# Reading an antibody interface with ribosomal protein uS17

The starting design is an antibody Fv modelled against small ribosomal subunit protein uS17 from the Microgenomates group, with its heavy chain sitting on the target's strands and C-terminal end. Every structure and outcome here is predicted, and none rests on a measurement.

Target sequence: MKRSQSMNKKEKGIVGEVVSTKGTKTVIIEVTRLYRHPLYKKQIRRTGRLAVHNESMELVVGDKIMVVATRPLSRTKHYKVSKKLI

Starting design: VH: QVELVQSGAEVKKPGESLKISCKGSGYTFTDQLIGWVRQAPGKGLEWMGIINPGNGSTRYSPSFQGQVTISADKSISTAYLQWSSLKASDTAMYYCARFMIMAGEETADYWGQGTLVTVSS VL: DIALTQPASVSGSPGQSITISCTGTSSDVDGFSYVSWYQQHPGKAPKLMIYEVSKRPSGVSNRFSGSKSGNTASLTISGLQAEDEADYYCSSNDDNTDDLVFGGGTKLTVL

This is the structural model for those sequences.
Amino acid sequence: MKRSQSMNKKEKGIVGEVVSTKGTKTVIIEVTRLYRHPLYKKQIRRTGRLAVHNESMELVVGDKIMVVATRPLSRTKHYKVSKKLI
Amino acid sequence: QVELVQSGAEVKKPGESLKISCKGSGYTFTDQLIGWVRQAPGKGLEWMGIINPGNGSTRYSPSFQGQVTISADKSISTAYLQWSSLKASDTAMYYCARFMIMAGEETADYWGQGTLVTVSS
Amino acid sequence: DIALTQPASVSGSPGQSITISCTGTSSDVDGFSYVSWYQQHPGKAPKLMIYEVSKRPSGVSNRFSGSKSGNTASLTISGLQAEDEADYYCSSNDDNTDDLVFGGGTKLTVL
């Protein structure tokens, strides 16, 4: 457990959109990242999917959520749902 | 190429209803939020609320909860702001904006041109 | 529930650097984590200048920079130009409520 938290400090996380809620305690999110291309100096959008642990939050496809790093829960689940943003 | 186009200016009387629109183009409408911002004449910007067109969820500023309705029709890439009964104090410029969420912060990267609403006897 | 306080006005001469502050008025130390800045010319819609404290969107001049220390965020405009005369707003989400809040706005006059 990290001891760097102060009162009311917002955790760093990754924002994504729920695209599947089929798994038991697992949701699939789509994450979009913006990169500045090192050669062309233009922004590039890249998307990927991430399986995240959802202990008990009610989520539906389309929700915007924040996920945070956690202890690995499986070979592919290293993140958990932190909160529903909208 | 992202563009938000709002409906035209409105002149209304107190007690009348109104629904103004914001049509998005140049991006996938359901991927981003649409928010509404009020600016009374000579005053600052006030956040009114946002909608996620992907799931229909809304969140309102406490100052506007129950005063307006935010909605969207994703089939025509359009968000709406509506009043059931206008007041003179609703006279303002109303902007829609596309909000992205980065690191949990809502940031308006593209704005509509504004819709001036004038409410007077 | 945070409020973001900005000075009502600031002024500078062409070529100078100026700084506009945005201070959270909260009951706790960490009332907001990130800030965005918007420029608004008279009769025009606002334009995003800075997001995530210090990042510039594509097309925004590097004369605009942002920073945050504790409960105060700052927008700095270097090499001030006549077209920088506008109103400037900060915004953030309350860390506790997630409500979006705008600062009261700052009128920048270029003398």

Numbering is sequential along each chain, and binder residues are marked heavy or light. Heavy Leu33, Asn52 and Ser57 gather around the target's last residue, Ile86, while heavy Ile101 lies against target Val15, Lys64 and Leu85. Heavy Asn55 hydrogen-bonds to target Asp63, and heavy Arg59 to the backbone of target Leu85. Heavy Asp31 makes a backbone hydrogen bond to target Lys64 and sits near the like charge of target Glu17. Light Asp95 and Asp98 pair with target lysines.

Each variant is made from the current lead, initially this design, and compared with it.

## 1. Light D95F

Problem: Light Asp95, in CDR-L3, rests against target Lys10 and forms a salt bridge with it. What happens with phenylalanine in its place?

Solution: The variant ranks lower, and its pose cannot be predicted with confidence. An aromatic ring probably cannot make up for the lost charge pairing.

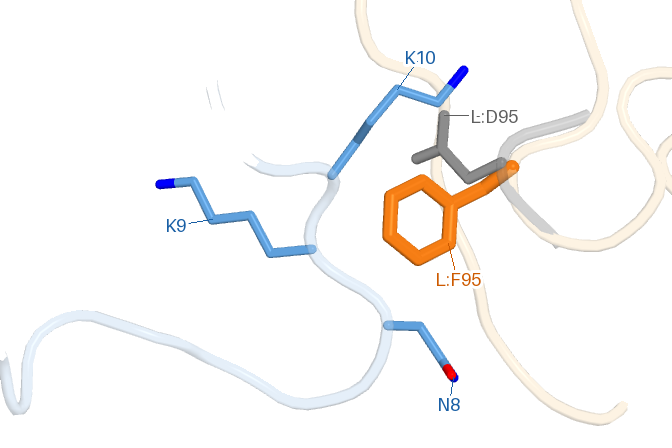
Light D95F laid onto the lead's pose near target Asn8, Lys9 and Lys10, with the old side chain gray, the new one orange and target residues blue. Only one of the repeated predictions is pictured each time, with dashes for its possible hydrogen bonds; the text goes by what most predictions agree on, which may be fewer bonds.

## 2. Light D98E

Problem: Light Asp98, in the same loop, forms salt bridges with target Lys10 and Lys83. How does glutamate compare?

Solution: It ranks lower, with no dependable pose. Since the charge is unchanged, the extra methylene may put the carboxylate out of position between the lysines.

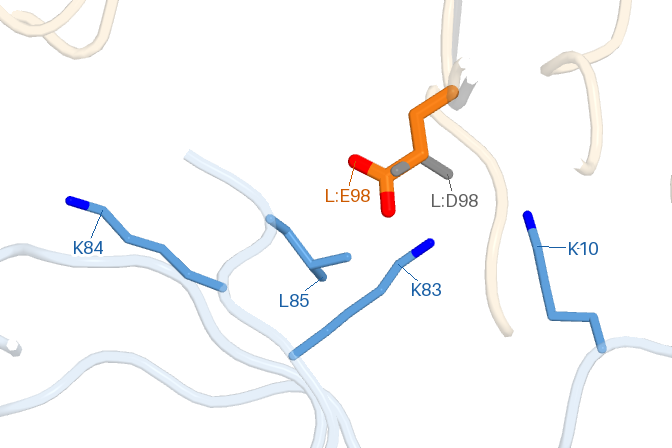
Light D98E laid onto the lead's pose, with target Lys10, Lys83, Lys84 and Leu85.

## 3. Light D98K

Problem: What if light Asp98, the partner of target Lys10 and Lys83, becomes lysine?

Solution: This variant also ranks lower, and its placement is uncertain. Repulsion likely replaces attraction. Together with the glutamate result, this suggests that the site favors a side chain that is both short and acidic.

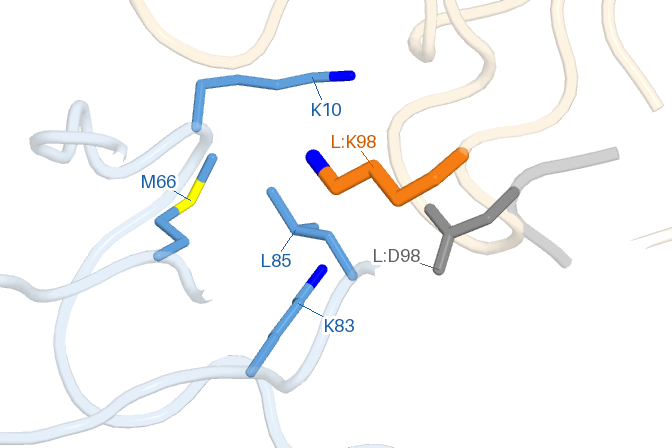
Light D98K with target Lys10, Met66, Lys83 and Leu85.

## 4. Heavy G54L

Problem: Heavy Gly54, in CDR-H2, has no consistent contact with the target. What does leucine do here?

Solution: The ranking is essentially unchanged, so the mutation is not kept. The leucine meets target Gly62 and the pose shifts. Light Asp98 settles against target Lys83, and heavy Asp31 is no longer close to target Glu17. However, heavy Asn55 loses its packing with target Gly62, as does heavy Ile101 with target Lys64. The gains and losses may cancel.

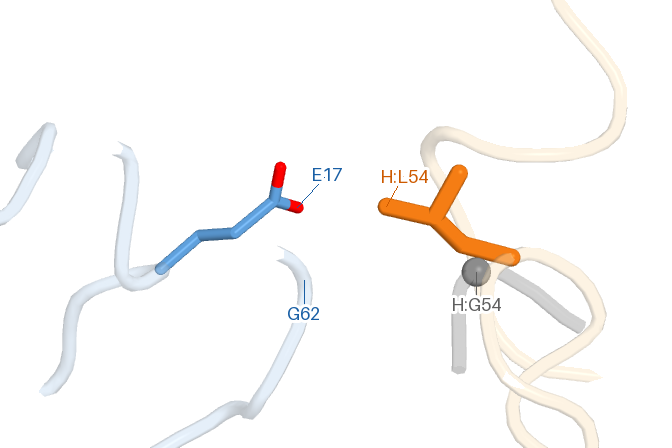
Heavy G54L with target Glu17 and Gly62.

## 5. Heavy N52D and S57R

Problem: In CDR-H2, heavy Asn52 hydrogen-bonds to the backbones of target Gly62 and Ile86, and both it and heavy Ser57 lie against that isoleucine. How do aspartate at 52 and arginine at 57 fare together?

Solution: The pair ranks lower and yields no reliable pose. Aspartate lacks the amide's hydrogen-bond donor, and arginine may crowd target Ile86, but either mutation or both could be responsible.

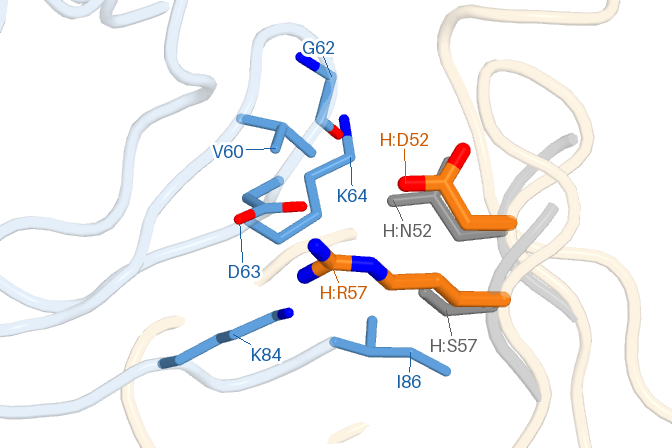
Heavy N52D and S57R laid onto the lead's pose, with target residues including Gly62, Asp63, Lys64 and Ile86.

## 6. Heavy A103K

Problem: Heavy Ala103, in CDR-H3, only grazes target Val15 and Met66. What changes with a long, charged lysine?

Solution: The variant ranks about level with the current lead, which stays. Lysine brushes the same residues, and heavy Ile101 loses its contact with target Lys64. The position appears to have room for a larger side chain without rewarding this one.

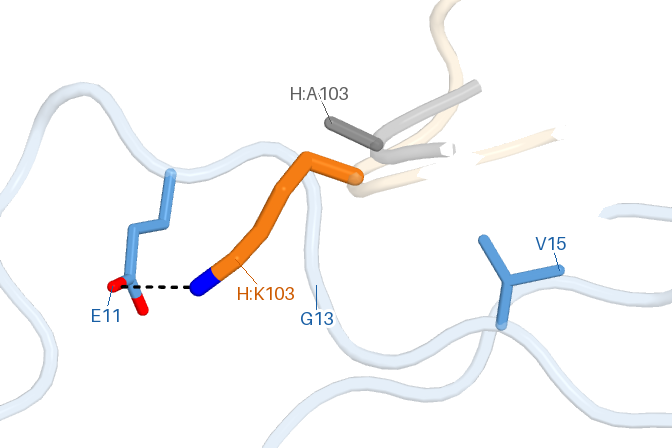
Heavy A103K with target Glu11, Gly13 and Val15.

## 7. Heavy A103G

Problem: Suppose heavy Ala103, with its faint contact with target Val15 and Met66, becomes glycine instead. What follows?

Solution: Glycine ranks lower, leaving the pose unresolved. Such slight contacts hardly explain this. Because alanine and lysine are both tolerated, glycine may make the loop too flexible.

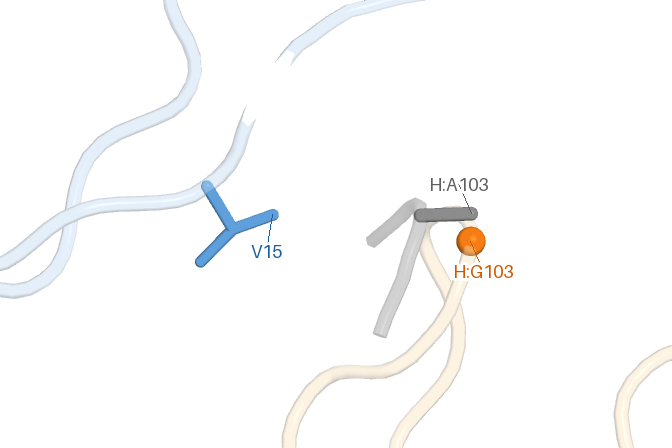
Heavy A103G laid onto the lead's pose beside target Val15.

## 8. Light L100D

Problem: Light Leu100, in CDR-L3, makes no lasting contact with the target. What is the effect of aspartate?

Solution: The result is a lower rank, without a trustworthy pose. Target contacts offer no explanation, though a charge in place of leucine could disturb the antibody's own packing.

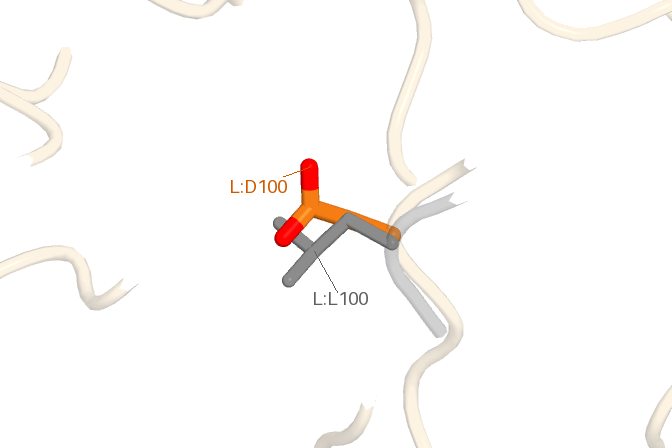
Light L100D, with no target residue near enough to draw.

## 9. Light N96S

Problem: Light Asn96, also in CDR-L3, likewise has no regular partner on the target. How does the smaller serine do?

Solution: It ranks much the same and is not carried forward. Serine finds no steady partner either, although heavy Met100 now touches target Leu34. Exchanging small polar residues here seems to matter little.

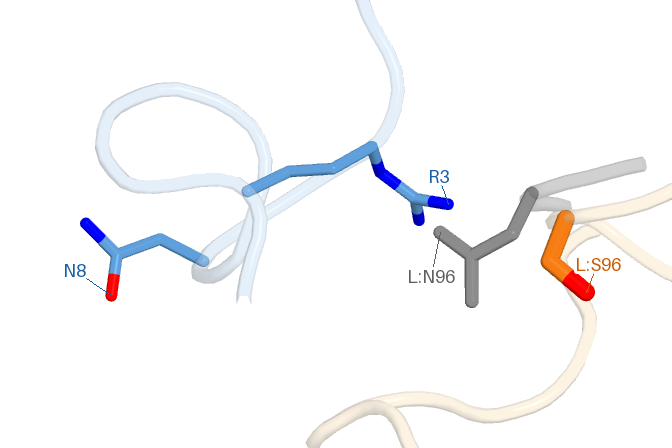
Light N96S with target Arg3 and Asn8.

## 10. Light D30G

Problem: Light Asp30, in CDR-L1, skims target Ser6, Met7 and Lys9. Where does a glycine variant rank?

Solution: It ranks lower, and no convincing pose emerges. The marginal contacts do not settle why. The acid may complement the target's basic N-terminal stretch, or glycine may loosen the loop.

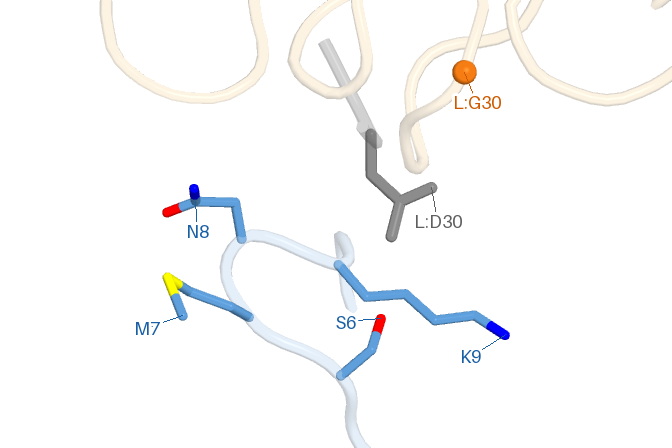
Light D30G laid onto the lead's pose, with target Ser6, Met7, Asn8 and Lys9.

## 11. Heavy S57A

Problem: Heavy Ser57 sits against target Ile86. What comes of removing its hydroxyl by mutation to alanine?

Solution: Alanine ranks lower, and the complex cannot be placed confidently. Despite its hydrophobic neighbor, the hydroxyl may contribute to the local fit or help shape CDR-H2.

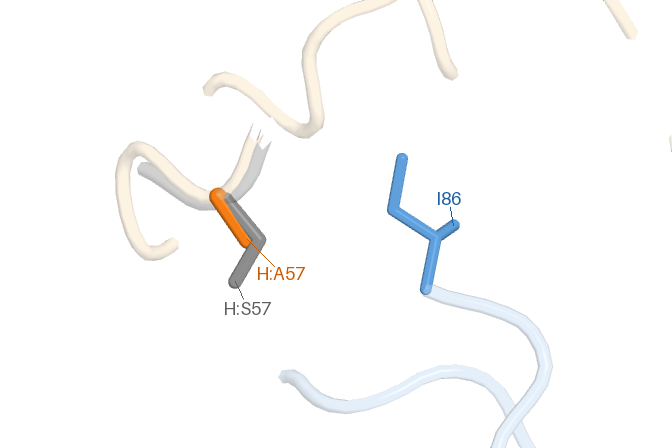
Heavy S57A laid onto the lead's pose beside target Ile86.

## 12. Heavy S57A and light N96Y

Problem: Heavy Ser57, next to target Ile86, again becomes alanine, while light Asn96, which lacks a steady target contact, becomes tyrosine. How does the combination compare?

Solution: Together they rank lower than the current lead, again with an uncertain pose. Heavy S57A ranks lower alone and could account for this. The tyrosine does not rescue it, and its own effect is unknown.

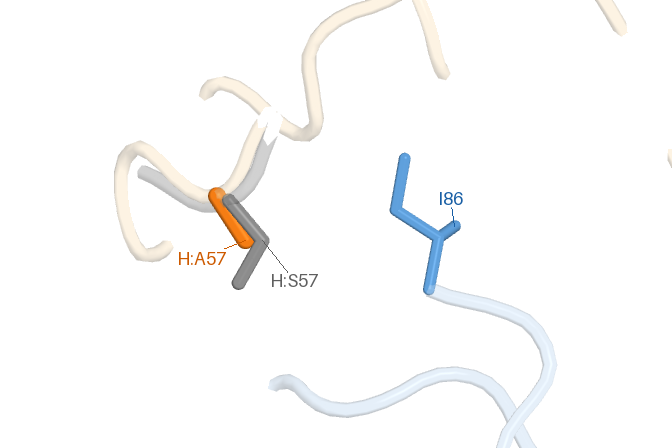
Heavy S57A from the double variant, laid onto the lead's pose beside target Ile86.

## 13. Light S58D

Problem: Light Ser58, in CDR-L2, lies just within reach of target Arg36 and Gln43. What does aspartate do here?

Solution: This variant ranks far higher and becomes the current lead. Light Asp58 forms a salt bridge with target Arg36, rests against target Gln43 and hydrogen-bonds to that residue's backbone. Heavy Met102 also gains contact with target Leu34, and light Tyr51 a hydrogen bond to target Gln43. The acid probably suits this basic patch and secures a loosely engaged edge of the interface.

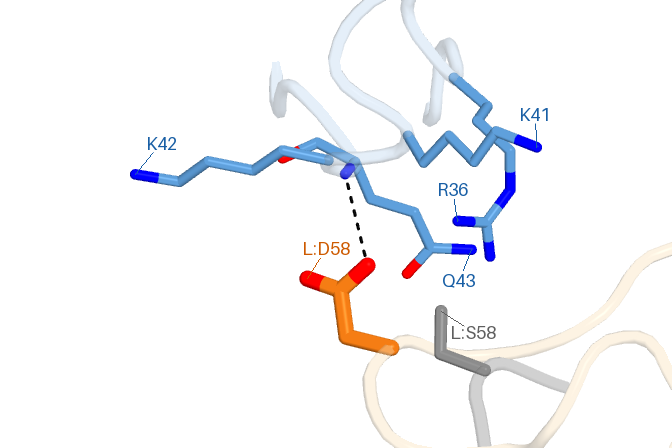
Light S58D with target Arg36, Lys41, Lys42 and Gln43.

## 14. Heavy I51H and G54K

Problem: In the current lead's CDR-H2, heavy Ile51 has no stable target contact, and heavy Gly54 just brushes target Val61 and Gly62. What happens with histidine at 51 and lysine at 54?

Solution: The pair ranks higher, and both mutations join light S58D in the current lead. Heavy Lys54 lies against target Glu17 and Gly62 and forms a salt bridge with the glutamate, while heavy His51 only grazes target Ile86. Heavy Asp31 is no longer near target Glu17, and both it and heavy Ile101 lose contact with target Lys64. The new charge pair is a plausible cause, since leucine at heavy 54 brings no gain, but neither mutation is tested alone.

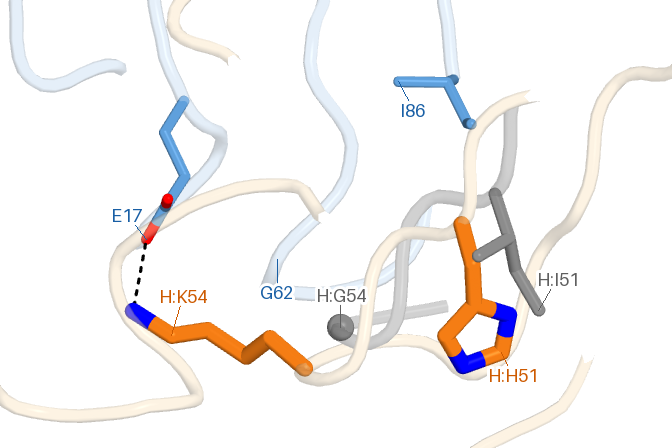
Heavy I51H and G54K with target Glu17, Gly62 and Ile86.

## 15. Heavy Q32D

Problem: Heavy Gln32, in CDR-H1, has no persistent contact with the target. How does aspartate fare?

Solution: Aspartate ranks higher and is kept. It forms a salt bridge with target Arg45, which now also lies near the like charge of heavy Arg98. The new attraction apparently outweighs that repulsion, and the acid may soften it.

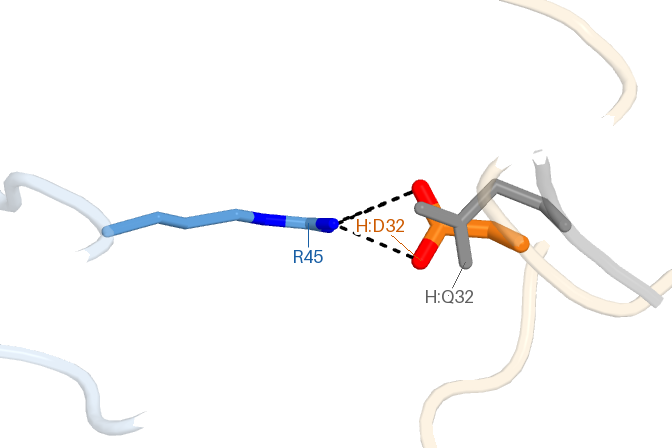
Heavy Q32D with target Arg45.

## What this target wants from a binder

The best design carries light S58D and heavy Q32D, I51H and G54K. It ranks far higher than the start, and its interface is predicted with confidence.

Final design: VH: QVELVQSGAEVKKPGESLKISCKGSGYTFTDDLIGWVRQAPGKGLEWMGIHNPKNGSTRYSPSFQGQVTISADKSISTAYLQWSSLKASDTAMYYCARFMIMAGEETADYWGQGTLVTVSS VL: DIALTQPASVSGSPGQSITISCTGTSSDVDGFSYVSWYQQHPGKAPKLMIYEVSKRPDGVSNRFSGSKSGNTASLTISGLQAEDEADYYCSSNDDNTDDLVFGGGTKLTVL

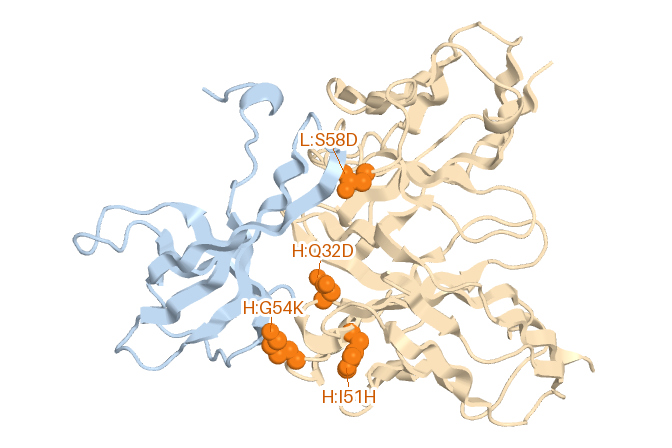
The whole final complex, with the target pale blue, the binder pale orange and side chains that differ from the start as orange spheres.

The predictions favor a close fit around the target's C-terminus. Heavy Leu33, Ile50, Asn52 and Ser57 surround target Ile86, while heavy Asn52, Asn55 and Arg59 hydrogen-bond to the target's backbone. Nonpolar packing continues with heavy Ile101 on target Val15 and Leu85, and heavy Met102 and light Tyr51 on target Leu34.

Around this core, they favor complementary charge: aspartate at light 58 for the basic patch, at heavy 32 for target Arg45 and at light 98 for target Lys83. Lysine at heavy 54, tested only alongside heavy His51, pairs with target Glu17. Individual pairings can shift. In the final model, light Asp58 contacts target Lys42 and Gln43 without its bridge to Arg36, and target Lys10 lies against light Asp30 without its earlier salt bridges.

The predictions disfavor lengthening or reversing the acid at light 98, phenylalanine at light 95, alanine at heavy 57, and heavy N52D combined with S57R. They also argue against glycine at heavy 103 or light 30 and aspartate at light 100, even though the starting residues there make little or no contact with the target.